Side-chain changes in an antibody Fv modelled against a Sphingomonas PqqD family protein

The site on this PqqD family protein, from an unclassified Sphingomonas, posed a mixed chemical problem. Its strands offered hydrophobic side chains and free backbone groups, bordered by acidic residues, while an adjoining helical surface interspersed leucines with charges of both signs. A binder had to cover the nonpolar parts without leaving polar groups unpaired. All structures and binding outcomes below came from computation, not experiment.

Target sequence (possibly one domain of the protein): MIDDHSIIRRRPDLITADVDGESIVLNSVTGTFYQLNASAARIWQLVESPQTLAAMVAHLTERFDVTAEQCRVDVLELIESLQGRGLVETA

Starting Fv: VH: QVQLQQSGPELVRPGVSVKISCKGSGHTFTNYIFHWVRQSHVKSLEWIGVIIAGNGNTNYNQRFKGKATMTVDKSSSTAYLELARLTSEDSAIYYCSRTSDEEMFTLRYWGQGTTLTVSS VL: DIMLTQSPLSLPVSLGDQASISCRSSQGPPDKFGKTILEWYLQKPGQSPKLLIYKASKRASGVPDRFSGSGSGTDFILKISRVEAEDLGVYYCFQVQGDTMTFGGGTKLEIK

Predicted starting complex, target first:
């Protein structure tokens, strides 16, 4: 279960290409590709270093017109999707 | 300039194996990934698979599993495609392709192609 | 399996015409956070294919601005604003999704 204090980090052996605010991620173990849309790429860029859910929400609410509650819901949904795809993990 | 030099044409009988080479640029070889693609009159372009030069890991098109084996030799900066149990349906031009720094993961640079003819 | 359907199969033009080539995929983006990875390649007679467009709409280095790509989801279009002789050949779309990569069947651009 991911909570505000959970540390989210990229899994190893991933290669990212960033073009025009979007990211393509290659899993170098499996040879598989995933292109993130612009909003997902923002989160992906934040987790270049390990981050807590709370820190990501704070960063995003400071820069975008979104409530902390809605931002947390959206970020959590994305993190769960990335985790299910083997792109991030909790530390 | 990036150049991919492929081995020459092959004329073989059914049932044998062949190994096609693709020699890449020197000291940056392991930074890139390589695709293999074939082209026939019947199927046009078909993606065979990708190999990551830095670690040798592969992802094959399901249709070529058991037919194709991709490898790399880091010391010679060469990617290889081996094709087994050849039939006339394997007659095609076989291309290697490498990614670039700018257009990462695309089939940016292409070898000249290797024509394989499997006699009936 | 991904099916990429290009239309038309053959596109006869006069030099200077606008040309438009369609690519339709049987599969859209993998989820609401992902996008379809879609590329365009040109194979001129007697040559290896060459990258034209990646990310559906971004021109590769050295590609003239008369080429433009558009589309999202399952429907993609390559346009050439004014066809020149060096643009003749066969155009292929190419989709990457997870562990699967597929070429379209090709569209031959040729002189009327």
């Amino acid at each position: 279960m991911i909570d505000d204090h959970s540390i989210i980090r990229r899994r190893p052996d991933l290669i990212t290409a960033d073009v025009d605010g979007e990211s393509i991620v290659l899993n170098s173990v499996t040879g598989t590709f995933y292109q993130l849309n612009a909003s997902a790429a923002r989160i992906w860029q934040l987790v270049e270093s390990p981050q807590t859910l709370a820190a990501m929400v704070a960063h995003l609410t400071e820069r975008f017109d979104v409530t902390a509650e809605q931002c947390r819901v959206d970020v959590l949904e994305l993190i769960e999707s990335l985790q299910g795809r083997g792109l991030v993990e909790t530390a | 300039q990036v150049q991919l030099q492929q081995s020459g044409p092959e004329l073989v009988r059914p049932g044998v194996s062949v190994k096609i080479s693709c020699k890449g640029s020197g000291h940056t070889f392991t930074n890139y990934i390589f695709h293999w693609v074939r082209q026939s009159h019947v199927k046009s372009l078909e993606w065979i698979g990708v190999i990551i030069a830095g670690n040798g890991n592969t992802n094959y098109n399901q249709r070529f599993k058991g037919k194709a084996t991709m490898t790399v030799d880091k010391s010679s900066s060469t990617a290889y495609l081996e094709l087994a149990r050849l039939t006339s349906e394997d007659s095609a031009i076989y291309y290697c392709s490498r990614t670039s720094d700018e257009e990462m993961f695309t089939l940016r640079y292409w070898g000249q192609g290797t024509t394989l003819t499997v006699s009936s | 399996d991904i099916m990429l359907t290009q239309s038309p199969l053959s596109l006869p033009v006069s030099l200077g015409d606008q040309a438009s080539i369609s690519c339709r995929s049987s599969q859209g983006p993998p989820d609401k956070f992902g996008k379809t990875i879609l590329e365009w390649y040109l194979q001129k007679p007697g040559q290896s294919p060459k990258l034209l467009i990646y990310k559906a709409s971004k021109r590769a280095s050295g590609v003239p601005d008369r080429f433009s790509g558009s589309g999202s989801g399952t429907d993609f279009i390559l346009k050439i604003s004014r066809v020149e002789a060096e643009d003749l050949g066969v155009y292929y779309c190419f989709q990457v999704q997870g562990d699967t990569m597929t070429f379209g069947g090709g569209t031959k651009l040729e002189i009327k």

Numbering is sequential along each chain, rather than following an antibody scheme. Binder residues are marked VH or VL; all others belong to the target. Each mutant was compared with the baseline, the best design up to that point.

1. VH T58A + VL G34T changed two marginal contacts: VH Thr58 grazed target Thr30, and VL Gly34 lay near Tyr34, Gln35 and Asn37. The pair was predicted to be tolerated, and the baseline stayed. Both new residues remained peripheral. VL Lys55 gained packing on Ile24 and Gln35 while VL Asp31 lost its hydrogen bond to Tyr34, among other shifts that may have cancelled out.

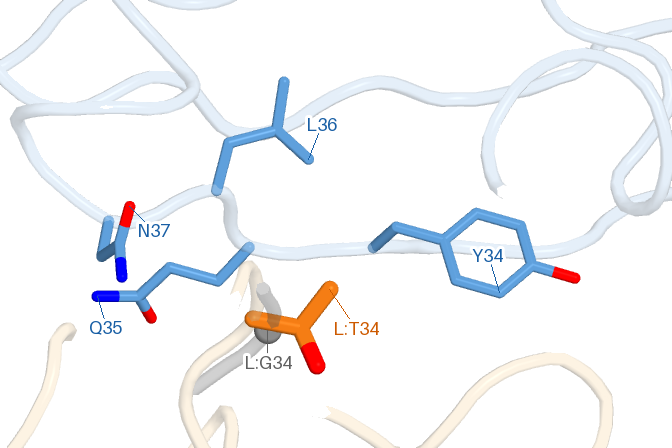
VL G34T beside target Tyr34, Gln35, Leu36 and Asn37, with the old side chain gray, the new one orange and target residues blue. The close-ups each come from a single predicted structure, whose polar contacts are dashed; the description keeps to bonds found in a majority of the models.

2. VH I52V shortened a CDR-H2 residue that packed against target Ser28. The mutant ranked level with the baseline and was not adopted. Valine kept the contact, suggesting that the extra carbon of isoleucine contributed little against this small loop residue.

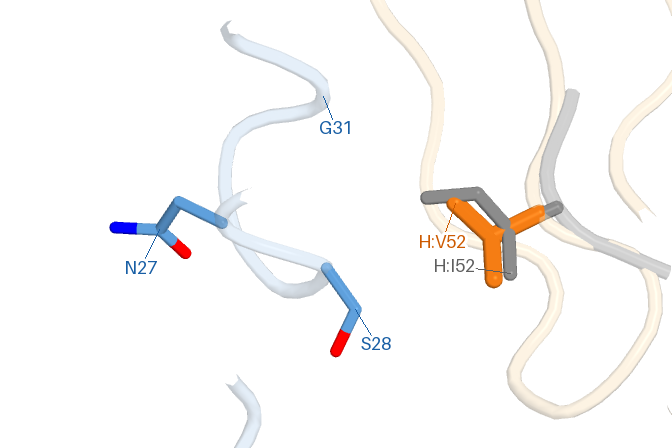
VH I52V with target Asn27, Ser28 and Gly31.

3. In VH I33L + VL D31V, the isoleucine had rested on target Leu26, while the aspartate had hydrogen-bonded to Tyr34 and Ser81, packed on Tyr34 and formed a salt bridge with Arg85. The predicted effect was strongly negative, and the pair was discarded. The complex could not be modelled reliably. Valine cannot supply those polar interactions, a plausible cause, although the leucine may also have contributed.

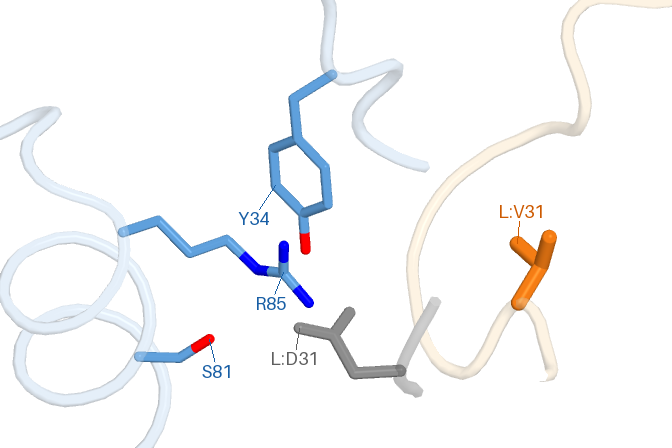
VL D31V laid onto the earlier design's pose, with target Tyr34, Ser81 and Arg85.

4. VL I37L moved the branch point of a CDR-L1 side chain that lay against target Gln35. The mutant was inferior by the score and was dropped. Leucine added a contact with Ile24, and VH Met104 reached Ile15, but VH Phe105 lost both Ile15 and Leu26. The new shape may have disturbed the neighbouring CDR-H3 packing on the hydrophobic strands.

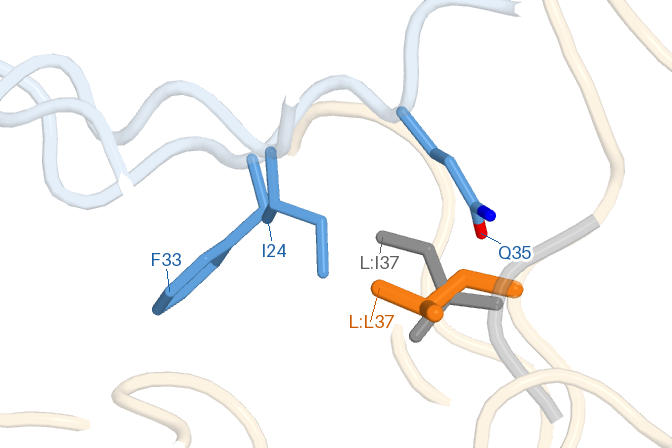
VL I37L with target Ile24, Phe33 and Gln35.

5. VH I52V + VL P30L altered residues that contacted target Ser28 and Tyr34, respectively. This mutant ranked lower, leaving the baseline in place. Leucine left Tyr34 and only brushed Arg85; the hydrogen bond from VL Asp31 to Tyr34 and the contact of VL Phe33 with Ala40 also disappeared. Since VH I52V alone had been neutral, the likely cause was leucine giving up the proline's packing without replacing it.

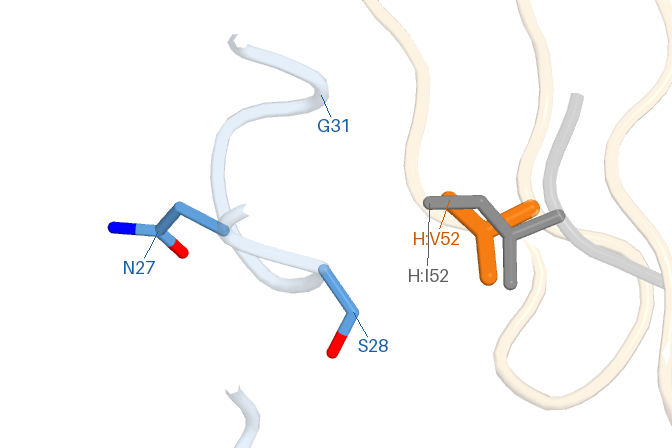
VH I52V beside target Asn27, Ser28 and Gly31.

6. VL F33L + VL G34A changed the barely engaged glycine and a phenylalanine that sat among target Ala40, Glu77, Leu78 and Ser81, its backbone bonded to that of Asn37. The combination was predicted to be damaging and was not kept. Leucine retained the backbone bond but packed only on Leu78 and Ser81. Alanine reached Tyr34, while VL Asp31 lost its bond to Ser81. Poorer coverage of the helices was a possible, though not isolated, cause.

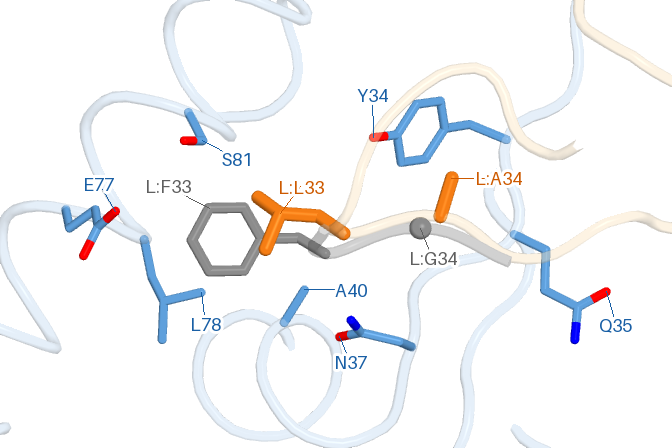
VL F33L + VL G34A with target Tyr34, Gln35, Asn37, Ala40, Glu77, Leu78 and Ser81.

7. VH V50Y put a large aromatic residue where valine had made only glancing contact with target Gly31. The mutant ranked far lower and was rejected. No dependable binding pose emerged. The position probably lacked room for a ring, so even a residue with little target contact could constrain the fit.

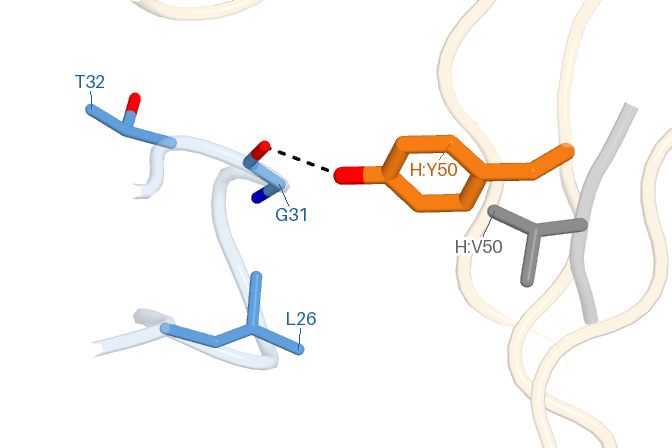
VH V50Y with target Leu26, Gly31 and Thr32.

8. VL P30W replaced the proline lying against target Tyr34. The predicted effect was neutral, and the baseline was retained. Tryptophan spread over Tyr34, Gln35, Leu36 and Arg85 and hydrogen-bonded to the Gln35 backbone, while its own backbone bonded to Arg85. The same neighbouring contacts were lost as with leucine here, but the broad ring apparently made up for them.

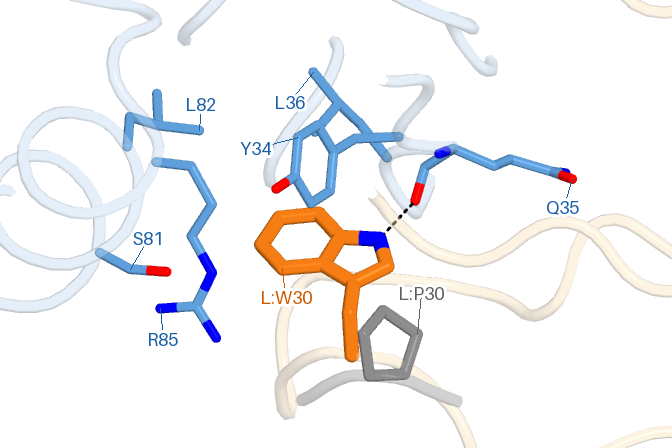
VL P30W with target Tyr34, Gln35, Leu36, Ser81, Leu82 and Arg85.

9. VL K32R + VL D99N changed a lysine that packed and paired with target Glu77 and bonded to Asn37 through its backbone, plus an aspartate that skimmed Thr32. The mutant was inferior by the score and was set aside. Arginine formed salt bridges with both Asp74 and Glu77, asparagine stayed marginal, and VL Pro30 gained Arg85. These contacts did not explain the decline.

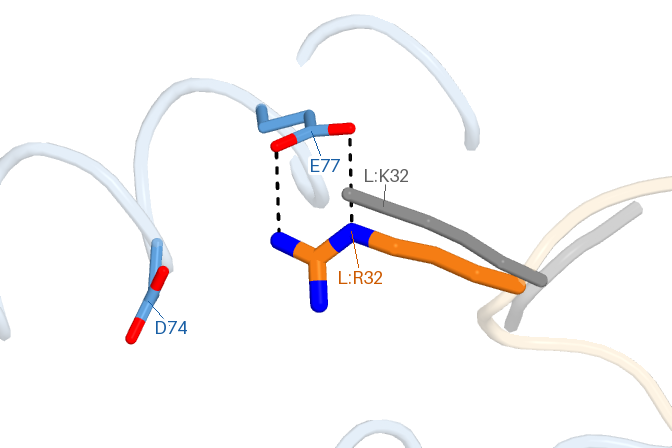
VL K32R with target Asp74 and Glu77.

10. VL K32F + VL I37T replaced the lysine paired with target Glu77 and the isoleucine on Gln35. The pair was predicted to be severely damaging and was not carried forward. The model gave no trustworthy pose. A bulky nonpolar ring beside acidic residues, reduced packing on the strand, or both could have been responsible.

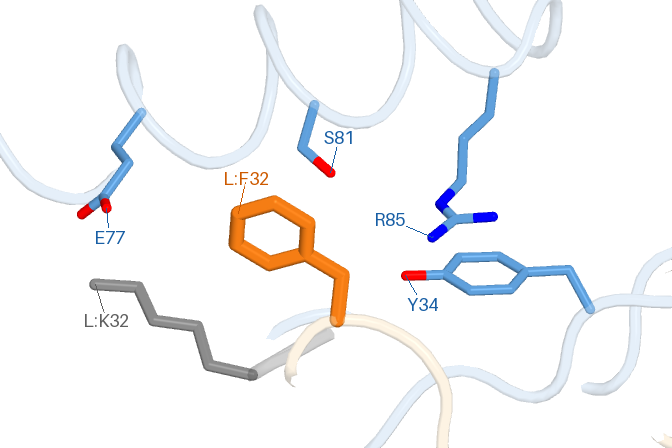
VL K32F laid onto the earlier design's pose, with target Tyr34, Glu77, Ser81 and Arg85.

11. VH V50T exchanged a methyl group for a hydroxyl in the valine near target Gly31. The mutant ranked higher and became the baseline. Threonine made no consistent target contact, but VH Asn57 and VH Asn59 traded packing for hydrogen bonds to the backbones of Val29 and Thr30. The benefit therefore seemed indirect: a polar residue of valine's size may have let CDR-H2 settle against this loop, where tyrosine had not fitted.

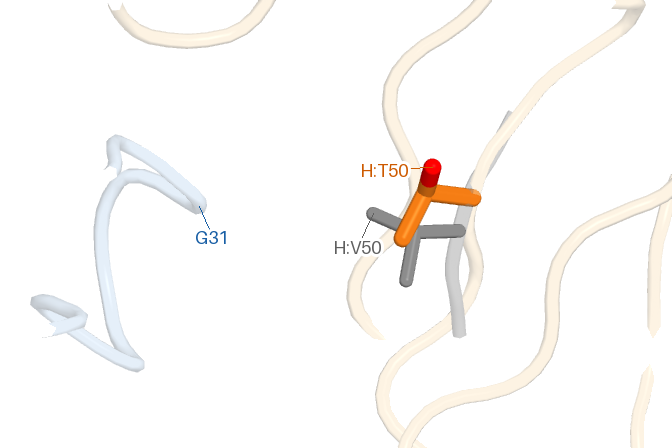
VH V50T with target Gly31.

12. VH D101V + VL G34F changed a CDR-H3 aspartate that hardly reached target Ala17 and the glycine, whose backbone now hydrogen-bonded to Tyr34. The predicted effect was positive, and both changes entered the baseline. Valine packed on Ile15 and Leu26, and phenylalanine on Tyr34, Leu36 and Arg85. VH Met104 shifted from Val19 to Ile15, Thr16 and Leu26, while VH Phe105 lost Ile15 and Ala17. Covering more nonpolar surface probably helped, although the two contributions could not be separated.

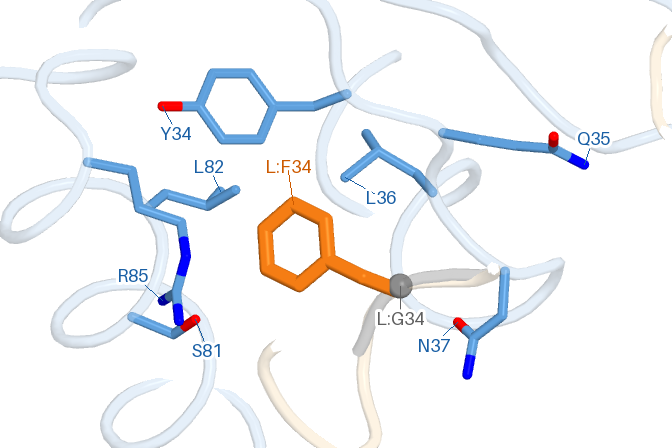
VL G34F with target Tyr34, Gln35, Leu36, Asn37, Ser81, Leu82 and Arg85.

13. VL K32H replaced the lysine that formed a salt bridge with target Glu77 and a backbone hydrogen bond with Asn37. The change was predicted to be tolerated but was not adopted. Histidine kept only the backbone bond, implying that this salt bridge added little, perhaps because water competes for exposed charges.

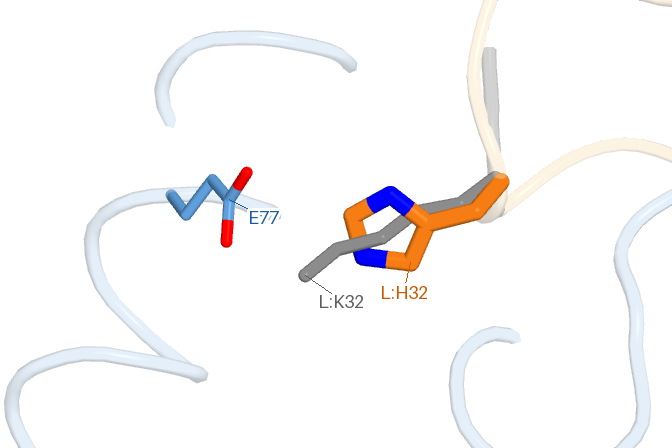
VL K32H with target Glu77.

14. In VL T36P + VL V96A, the threonine had lightly touched target Gln35 and the CDR-L3 valine had packed on target Phe33. The mutant ranked lower, so the baseline stood. Proline remained peripheral and alanine no longer reached the ring, although VH Asn59 regained Gly31. Lost hydrophobic packing was a likely cause, but proline could also have strained CDR-L1.

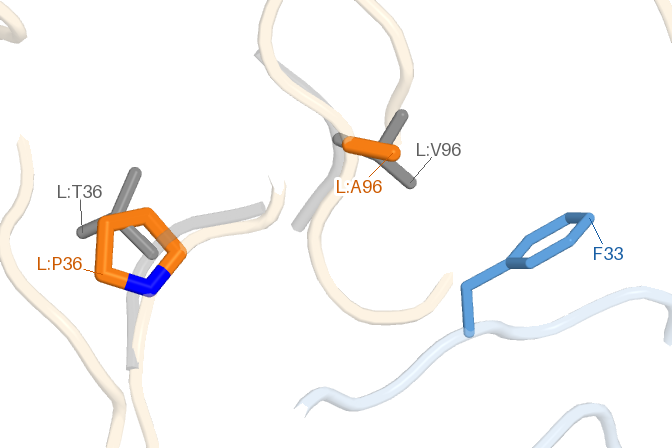
VL V96A + VL T36P with target Phe33.

15. VL K32M + VL F33Y changed the lysine paired with target Glu77 and the phenylalanine among Ala40, Glu77, Leu78 and Ser81. The mutant was comparable by the score and was not retained. Both backbone bonds to Asn37 survived. Methionine gave up the salt bridge, tyrosine lost Ala40 but hydrogen-bonded to Glu77, and VL Lys55 lost its bond to the Val19 backbone. These exchanges may have roughly balanced.

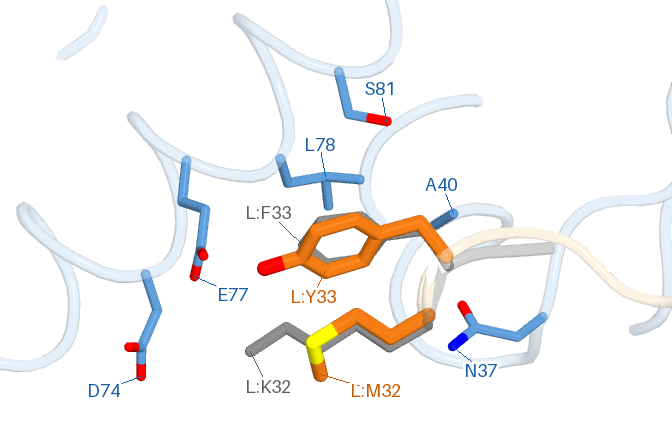
VL K32M + VL F33Y with target Asn37, Ala40, Asp74, Glu77, Leu78 and Ser81.

16. VH M104F + VL F33Y replaced a methionine spread over target Ile15, Thr16, Ala17, Ile24 and Leu26, together with the phenylalanine on the helices. The pair was predicted to be advantageous and became the baseline. VH Phe104 packed on Val19 instead, VH Phe105 recovered Ile15 and Ala17, and VH Val101 gained Ala17. Tyrosine again bonded to Glu77, now alongside the lysine salt bridge. Better-distributed CDR-H3 packing, the added hydroxyl, or both may have accounted for the gain.

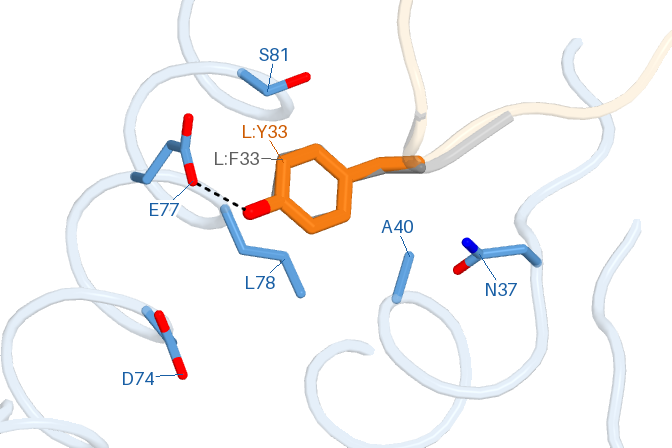
VL F33Y with target Asn37, Ala40, Asp74, Glu77, Leu78 and Ser81.

17. VL Y33R replaced the tyrosine that hydrogen-bonded to target Glu77 and packed on Glu77, Leu78 and Ser81. The predicted effect was negative, and tyrosine was kept. Arginine preserved the backbone bond to Asn37 but packed only on Leu78 and formed no salt bridge. VL Lys32 lost its own bridge, and VL Phe34 lost Leu87. The site appeared to suit a flat ring better than a flexible cation, despite the nearby acids.

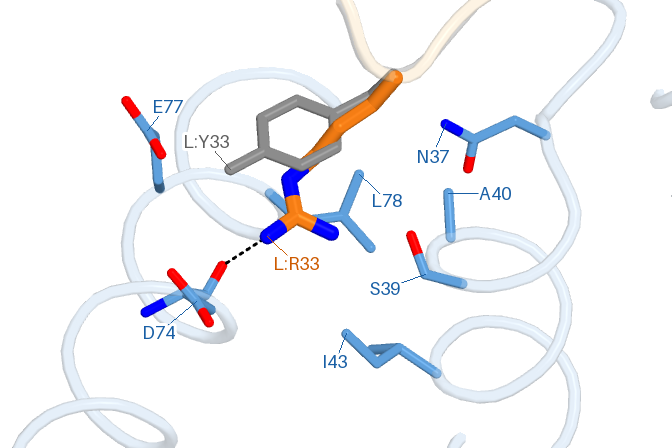
VL Y33R with target Asn37, Ser39, Ala40, Ile43, Asp74, Glu77 and Leu78.

The best design was mutant 16, carrying VH V50T + VH D101V + VH M104F + VL F33Y + VL G34F. It ranked far higher than the starting Fv, and its interface was predicted with confidence.

Final Fv: VH: QVQLQQSGPELVRPGVSVKISCKGSGHTFTNYIFHWVRQSHVKSLEWIGTIIAGNGNTNYNQRFKGKATMTVDKSSSTAYLELARLTSEDSAIYYCSRTSVEEFFTLRYWGQGTTLTVSS VL: DIMLTQSPLSLPVSLGDQASISCRSSQGPPDKYFKTILEWYLQKPGQSPKLLIYKASKRASGVPDRFSGSGSGTDFILKISRVEAEDLGVYYCFQVQGDTMTFGGGTKLEIK

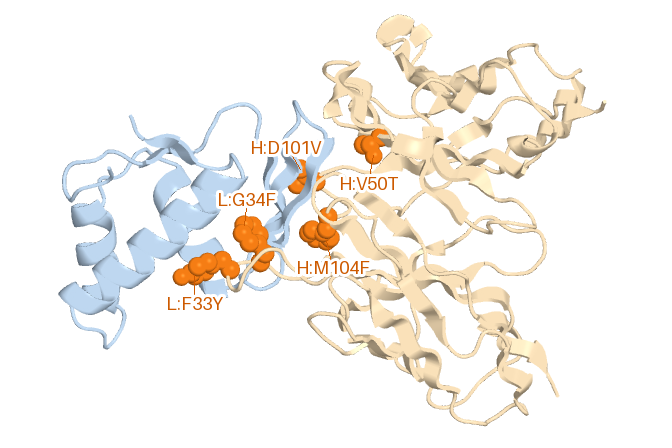
The final complex, with the target pale blue, the binder pale orange and side chains differing from the start shown as orange spheres.

Overall, the predictions favored hydrophobic coverage of the strands: VH Phe105 across target Ile15, Ala17, Ile24, Leu26 and Phe33, flanked by VH Val101 and VH Phe104, with VL Ile37 on Gln35 and VL Val96 on target Phe33. Toward the helices they favored aromatic rings, with VL Tyr33 against Glu77, Leu78 and Ser81, and VL Phe34 over Tyr34, Leu36, Arg85 and Leu87. VH position 50 was best small and polar. Several of these preferences rested on paired changes.

Polar contacts framed this modelled core. VL Asp31 paired with Arg85, VL Lys35, Lys55 and Lys58 met the acidic Glu22 and Asp20, the CDR-H2 asparagines bound the backbone of the Ser28–Gly31 turn, and VL backbone groups bonded to target Phe33, Gln35 and Asn37. The predictions argued against bulk at VH 50, leucine at VL 30 or 37, loss of the ring at VL 33 and, less certainly, removal of the VL Asp31 carboxylate. They favored well-fitted packing over additional positive charge near Glu77.